The target is the copper chaperone PCu(A)C from the Bacteroidota/Chlorobiota group, possibly a single domain of it: MSDPRVSPLSRLLTALLFLAAGCSGAATTPELHIEEAWARPAPFAPAVTTSPLARTAAYLTIRNTGRAADRLIGAEADVARVVELHESRIDGGVMRMRPVEHITIDPGASVTLAPGGYHLMLLDLTGPLQEGDHFTLTLNFAQRGALSTPVIVETR

The starting design is a 91-residue minibinder: DKDDVTEIIINGTSEDDDVYLTITIYDKDDKPLEVNAWLEPAEDGKEETEAYLDKDGKILYVILTQESDKGTVKVLITIDKDGKATVKELN

Predicted complex (target, then binder):
């Protein structure tokens, strides 16, 4: 074994071999896993608000271990009236934050929603979010449908 | 670098029947800087922020654009070396 850099392609091929050996009827589906979900505190949000400007951001990783792509097309949270998909991008010394309609997760890929990149914007928060709070976030995928995850509110 | 911007969050608060924007700017150490600006929220409005950075990733100024059925409003937010913000509506 002379090259330690064969890992990504070798792992993918190995996974495909095991899937082919053990499966009938699952060849064309996504297999989505949501990991490491967290959100920024919002201790200054009014305790009772209907303002669309009471907001915070949430982050997570989506892994697709399946054989078909999927798209994140929306989300819902019990602590916000609206959740939007957003992207931050720096171009020519300017950081812009804009909504996006979807985020694609290709087969065998992971997409990380992180500060400075993709994120979920929680709008019109129902009240303050303190360090250590938890809430439920539901991600809506075009193929998979809804998947829920706990989210920890914390400073990272 | 503690001055690098990673996120800008816009919140609304009310004080004496006026609604204020609070803009929280996070650096890479998650240290918030809060900026208060007056802007009336549009119920169906879309807000975009643009942070103009120096070569070291530090904010020179922020432009907030709100687009709605009632038109476009732009606000300039300038942050001085002490972290103090000034706010000016652009025509």
């Amino acid at each position: 074994m002379s090259d330690p850099r064969v890992s990504p392609l070798s792992r993918l091929l190995t996974a495909l071999l095991f899937l082919a050996a053990g499966c009938s009827g699952a060849a064309t589906t996504p297999e989505l896993h949501i990991e490491e979900a967290w959100a920024r505190p919002a201790p200054f949000a009014p305790a009772v608000t209907t303002s669309p400007l009471a907001r915070t951001a949430a982050y997570l990783t989506i892994r697709n271990t399946g054989r078909a792509a999927d798209r994140l097309i929306g989300a819902e949270a019990d602590v916000a009236r609206v959740v939007e998909l957003h992207e931050s991008r720096i171009d020519g010394g300017v950081m812009r934050m804009r909504p996006v309609e979807h985020i694609t997760i290709d087969p065998g890929a992971s997409v990380t929603l992180a500060p400075g990149g993709y994120h979920l914007m929680l709008l019109d928060l129902t009240g303050p979010l303190q360090e250590g709070d938890h809430f439920t976030l539901t991600l809506n995928f075009a193929q998979r449908g809804a998947l829920s995850t706990p989210v920890i509110v914390e400073t990272r | 670098d503690k001055d690098d911007v990673t996120e800008i969050i816009i919140n609304g608060t009310s004080e004496d029947d006026d609604v204020y924007l609070t803009i929280t700017i996070y650096d890479k150490d998650d240290k918030p800087l809060e900026v208060n600006a007056w802007l009336e929220p549009a119920e169906d409005g879309k807000e975009e922020t643009e942070a103009y950075l120096d070569k070291d990733g530090k904010i020179l100024y922020v432009i907030l654009t709100q687009e709605s059925d009632k038109g476009t409003v732009k606000v300039l937010i300038t942050i001085d070396k002490d972290g103090k913000a000034t706010v000016k509506e652009l025509n």

The site is mostly β-strand. The binder's fourth strand pairs backbone to backbone with target G93, M95 and M97, while its first runs past target Y59, R55 and the loop residue L53. All structures and outcomes here are computed rather than measured, so every effect on binding is a computational prediction. Swaps always refer to the binder, and each mutant is built on and compared with the working design, the best so far.

We begin with L53V. The binder's L53, in the fourth strand, rests against target I90 and G93 and shares a backbone hydrogen bond with G93. The model says L53V weakens the interface, and it finds no reliable pose. The shorter valine may not reach far enough to cover I90.

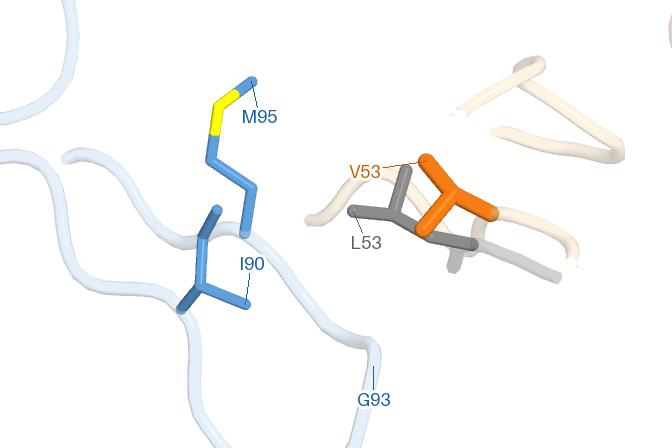
L53V beside target I90, G93 and M95, with the old side chain gray, the new one orange and target residues blue. Here and below, any dashes link polar atoms that lie close in one sampled model; only those that persist from model to model count as bonds in the text.

G12S changes a first-strand glycine whose backbone hydrogen-bonds to that of target L53. On a quick computed pass, it seems to help binding. Serine also bonds to the L53 backbone, though binder L21 loses its packing on that residue. A small hydroxyl probably suits the loop's exposed backbone. G12S joins the working design.

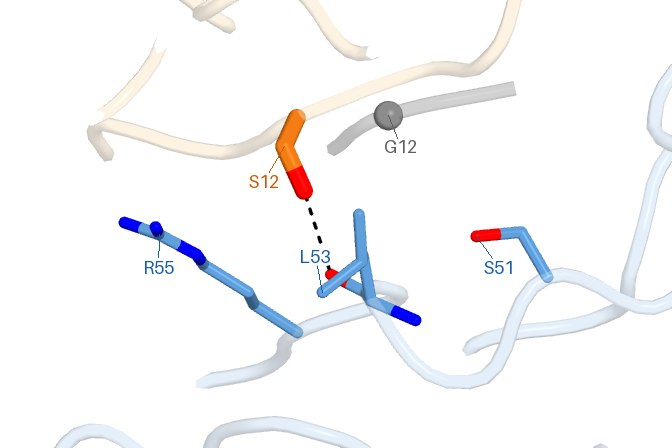
G12S with target S51, L53 and R55.

S12M/L21Y replaces that serine along with a second-strand leucine that now only grazes target R55. This complex is predicted to bind far less tightly than the working design and has no dependable pose. Both side chains grow, so either could crowd the site.

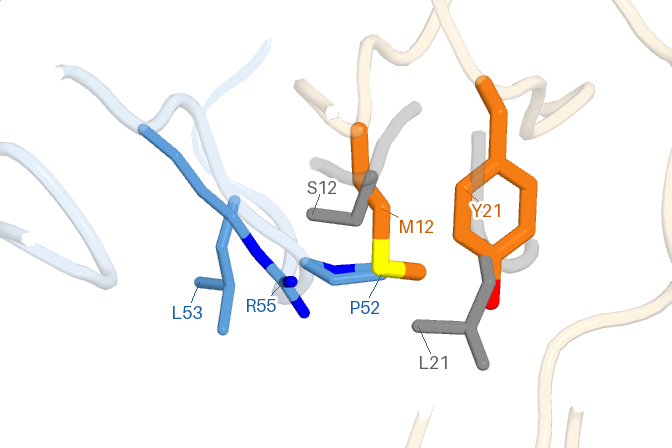
S12M/L21Y with target P52, L53 and R55.

E7Q/S14D alters the first strand. E7 forms a salt bridge with target R40, hydrogen-bonds to Y59 and leans on Y59 and P115, while S14 has no lasting contact. The model says the pair greatly strengthens the interface. The pose shifts, and Q7 hydrogen-bonds to target Y59 and H119 and packs against M97 and H119. Binder T6 gains target P115 and a backbone bond to G116, and binder I8 meets M97, though binder V19 leaves target L53. D14 makes no regular contact.

An amide can both donate and accept hydrogen bonds, which may suit this tyrosine and histidine, but the credit could be shared between the swaps. Both are carried forward.

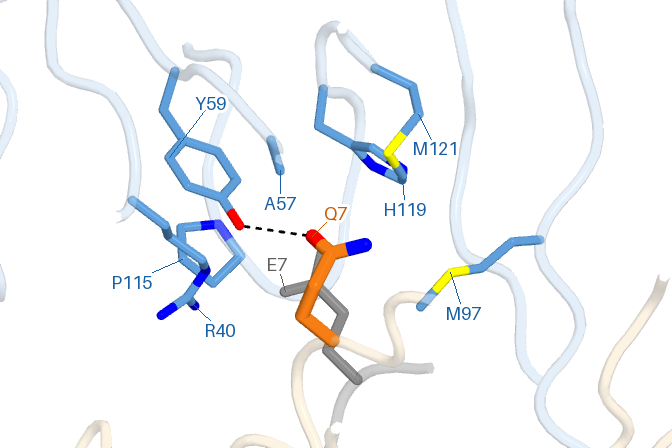
E7Q with target R40, Y59, M97, P115 and H119.

S12G restores glycine where the serine now pairs its backbone with target L53. A quick prediction suggests it hurts binding badly. The backbone bond survives, and binder T49 even gains one to target M97, so the contacts don't explain the drop. Glycine's flexibility may loosen the strand.

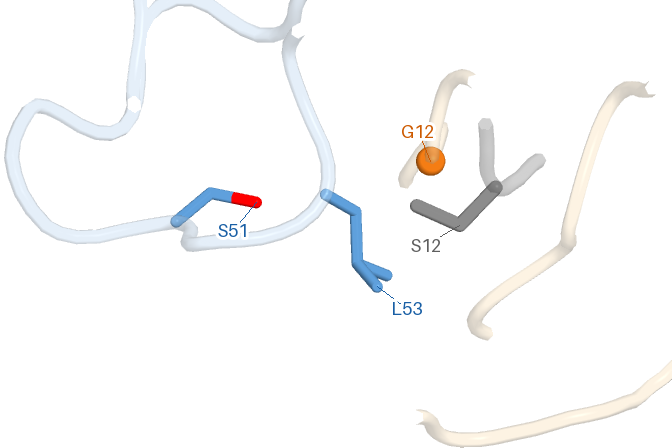
S12G with target S51 and L53.

In Q7G/I9V, the glutamine bonded to target Y59 and H119 changes along with a first-strand isoleucine lying on target R55 and T56. The modelled complex binds much less tightly than the working design. The pose moves, both new residues merely skim the target, and binder T6 and I8 lose their contacts. The smaller residues probably leave the interface underfilled.

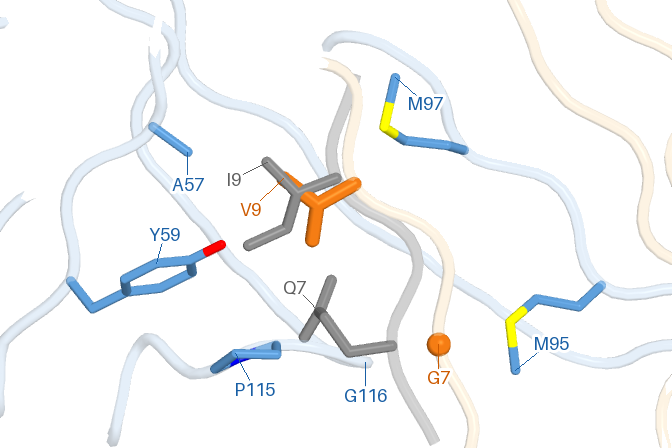
Q7G/I9V near target A57, Y59, M97 and G116, with the old binder laid onto the new pose.

I9P/P41L takes the same isoleucine and a loop proline that sits against target L53. The model says this severely weakens the interface. The binder adopts a different pose, with neither new residue holding the target. Proline lacks a backbone NH and may disrupt the strand, although P41L could also contribute.

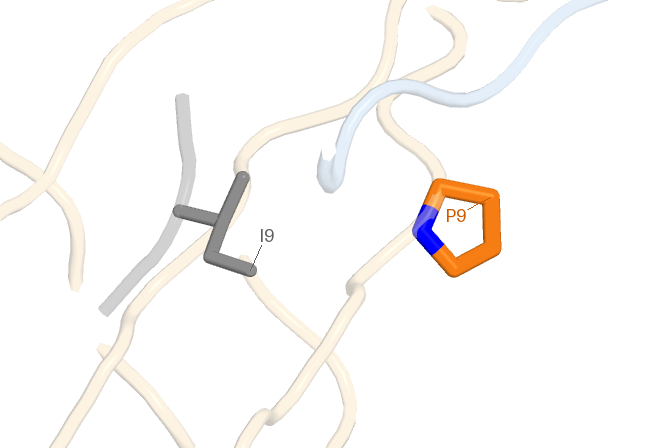
I9P, with the old binder laid onto the new pose and no target residue near enough to draw.

D3N/Q7E changes a loop aspartate resting on target I90 and the glutamine at target Y59 and H119. In the prediction, it seems to hurt binding a great deal. N3 hardly reaches I90. E7 regains the R40 salt bridge and keeps Y59 but loses H119. As the pose shifts, binder T6 loses its hold and binder I8 to I10 repack against target methionines. This supports glutamine over glutamate at position 7, though D3N clouds the comparison.

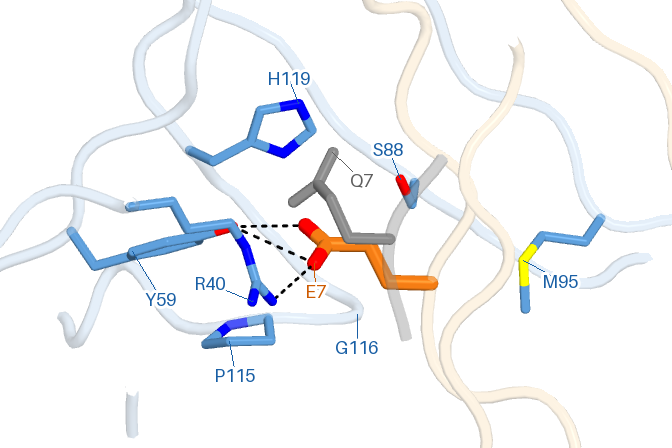
Q7E with target R40, Y59, P115, G116 and H119.

I8L/E50K involves both contact strands. I8 lies on target M97, while E50 packs against target V94 and R96 and forms a salt bridge with R96. The complex is expected to bind far less tightly than the working design, and no convincing pose emerges. Lysine facing arginine plausibly turns attraction into repulsion, and leucine may also fit differently.

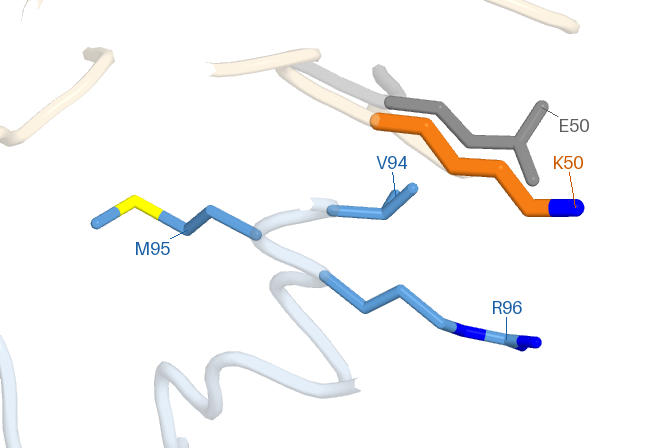
E50K with target V94, M95 and R96.

E47R/A51S sits in the fourth strand, where E47 forms a salt bridge with target R55 and A51 pairs its backbone with target M95. The model says the interface becomes much weaker and cannot place the binder with confidence. Charge repulsion at R55 or a polar group beside M95 could be responsible.

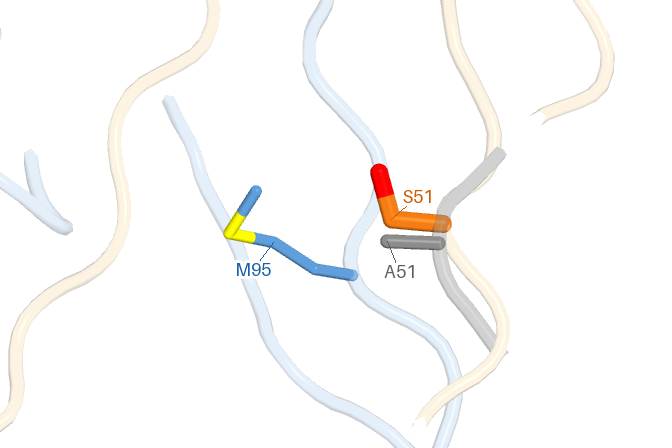
A51S beside target M95.

L60K changes a fifth-strand leucine with no persistent target contact. A quick modelling pass suggests it hurts binding sharply. Lysine stays clear of the target too, yet binder S12 loses its backbone bond to target L53. The effect looks indirect, perhaps a charge disturbing the binder's own packing.

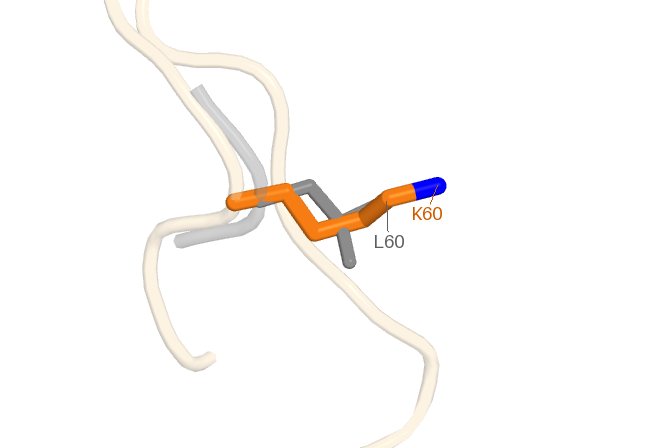
L60K, with no target residue near enough to draw.

Y26L replaces a second-strand tyrosine lying against target R40. The variant is predicted to bind much less tightly than the working design, with no trustworthy pose. A flat aromatic ring can stack against arginine's charged group, which leucine probably cannot match.

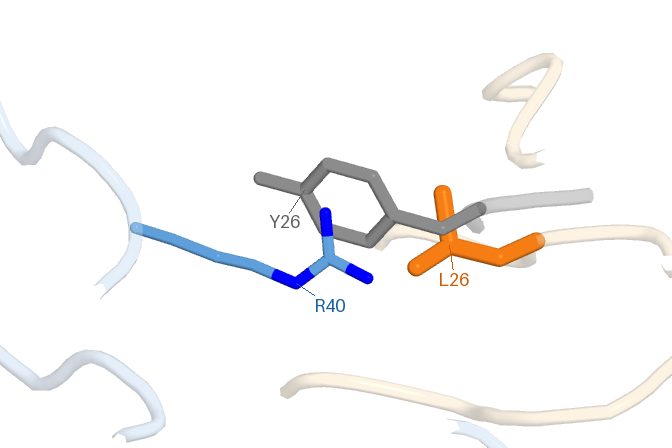
Y26L beside target R40.

A51L changes only the alanine whose backbone pairs with target M95. The model says it greatly weakens the interface, leaving the pose uncertain. Leucine may be too bulky for the strands to meet. Serine also accompanied a loss here, so both small size and nonpolar character may matter.

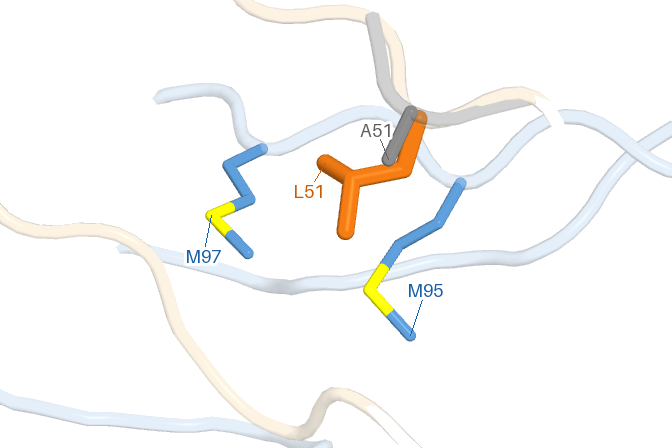
A51L with target M95 and M97.

T13D/D30N combines a first-strand threonine that has no regular contact with a third-strand aspartate. D30 forms a salt bridge with target R40, packs on target R156 and hydrogen-bonds to its backbone. A quick computed look suggests the pair helps binding. N30 keeps the R156 contacts and hydrogen-bonds to R40, while D13 just brushes target S51. These small differences don't explain the gain or assign it to either swap. Both enter the working design.

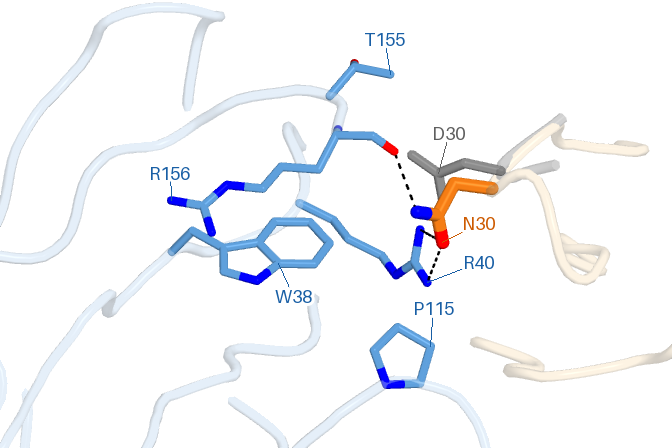
D30N with target W38, R40 and R156.

I9M revisits the isoleucine on target R55 and T56. The modelled complex binds far less tightly than the working design. Methionine keeps those contacts and reaches target M121, but binder V19 loses target P52 and binder L53 stops packing on target G93. Given the valine and proline mutants too, isoleucine's particular size and branching may be what seats this strand.

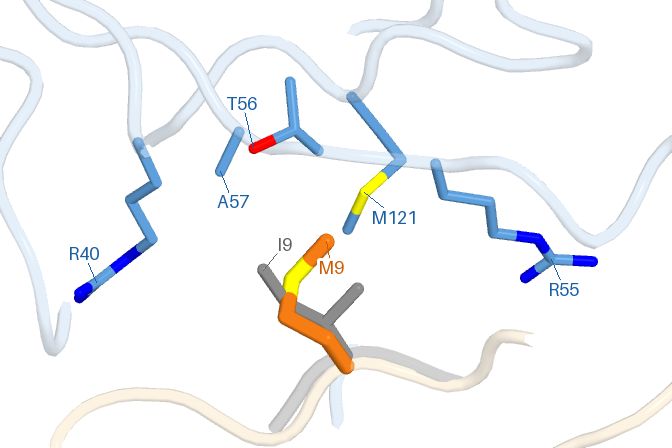
I9M with target R55, T56 and M121.

S12W/D13T faces the target loop. S12 now hydrogen-bonds to target S51 as well as bonding to and packing on target L53, and D13 lightly touches S51. The model says the pair weakens the interface considerably. W12 keeps the backbone pairing and packing but loses serine's other hydrogen bonds, and T13 grazes target F44. Binder N11 gains target A54, while binder V19, L21 and P41 come off target P52 and L53. The large ring may push the loop away, though D13T could share the blame.

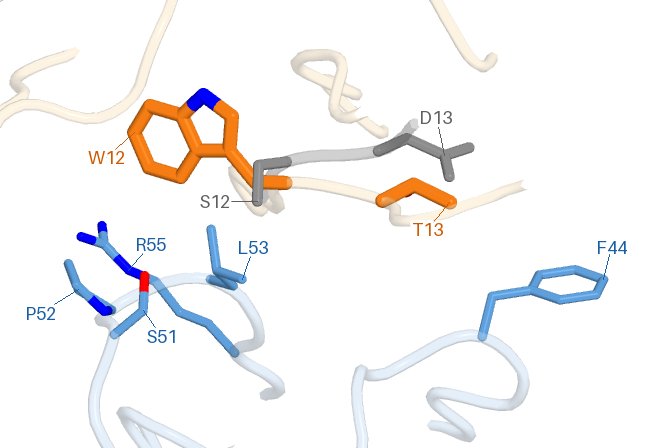
S12W/D13T with target F44, S51, P52 and L53.

V5I/E50Q alters a loop valine on target M95 and the glutamate paired with target R96. The quick prediction is that it hurts binding heavily, and no reliable pose is found. Both mutants that remove the E50 charge fare poorly, which points to the salt bridge, but neither changes that position alone.

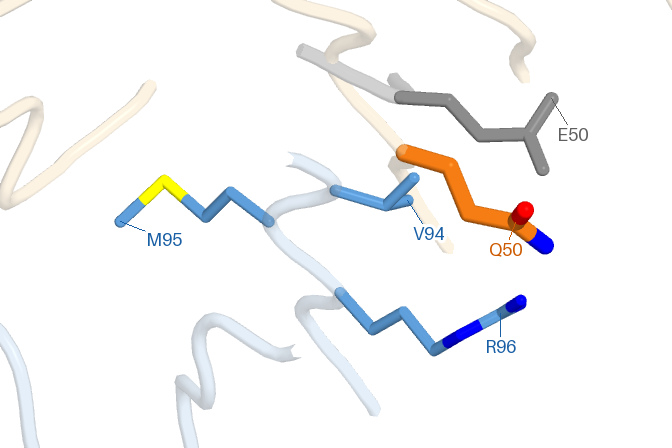
E50Q with target V94, M95 and R96.

D14V replaces an aspartate in only faint contact with target S51. The complex is predicted to bind much less tightly than the working design. Valine just reaches target V48, and binder N30 stops packing on target R156. The contacts say little about why, though aspartate may suit an exposed position better.

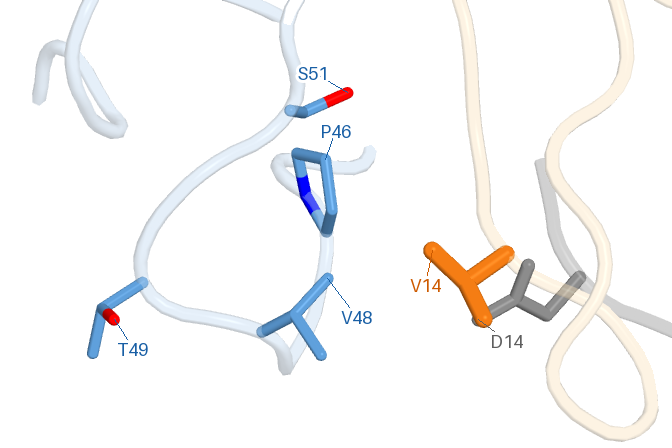
D14V with target P46, V48, T49 and S51.

The best design overall is the one reached with T13D/D30N. It carries E7Q/G12S/T13D/S14D/D30N, has a confidently modelled interface and is predicted to bind far better than the start: DKDDVTQIIINSDDEDDDVYLTITIYDKDNKPLEVNAWLEPAEDGKEETEAYLDKDGKILYVILTQESDKGTVKVLITIDKDGKATVKELN

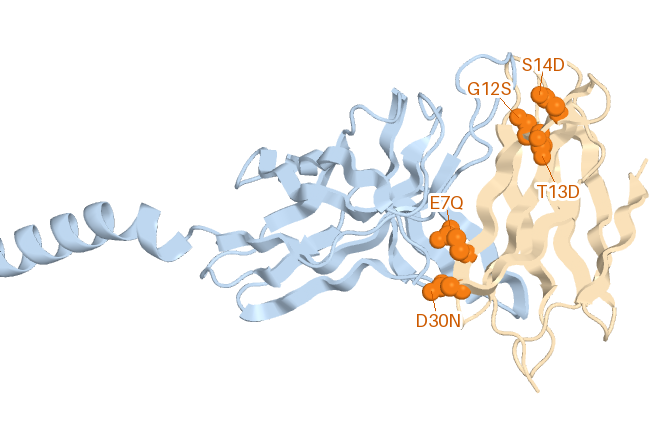
The final complex, with the target pale blue, the binder pale orange and side chains that differ from the start as orange spheres.

Against this target, the predictions favor a binder that pairs its backbone with both sides of the site. The first strand does best with a neutral amide at position 7 for target Y59 and H119, isoleucine at 9 against target R55 and T56, and serine at 12 for the S51 to L53 loop. The fourth strand favors alanine at 51 beside target M95, leucine at 53 over target I90 and, less certainly, an acid at 50 for target R96. Target R40 is well served by an aromatic ring at binder position 26, with asparagine at 30 alongside.

The predictions argue against glycine or bulk at 12, a large side chain at 51, and proline in the first strand. They also discourage positive charges facing target R55 and R96, although those swaps never come alone. Binder D14 and L60 are worth keeping despite having little or no target contact, since replacing either is predicted to cost a great deal.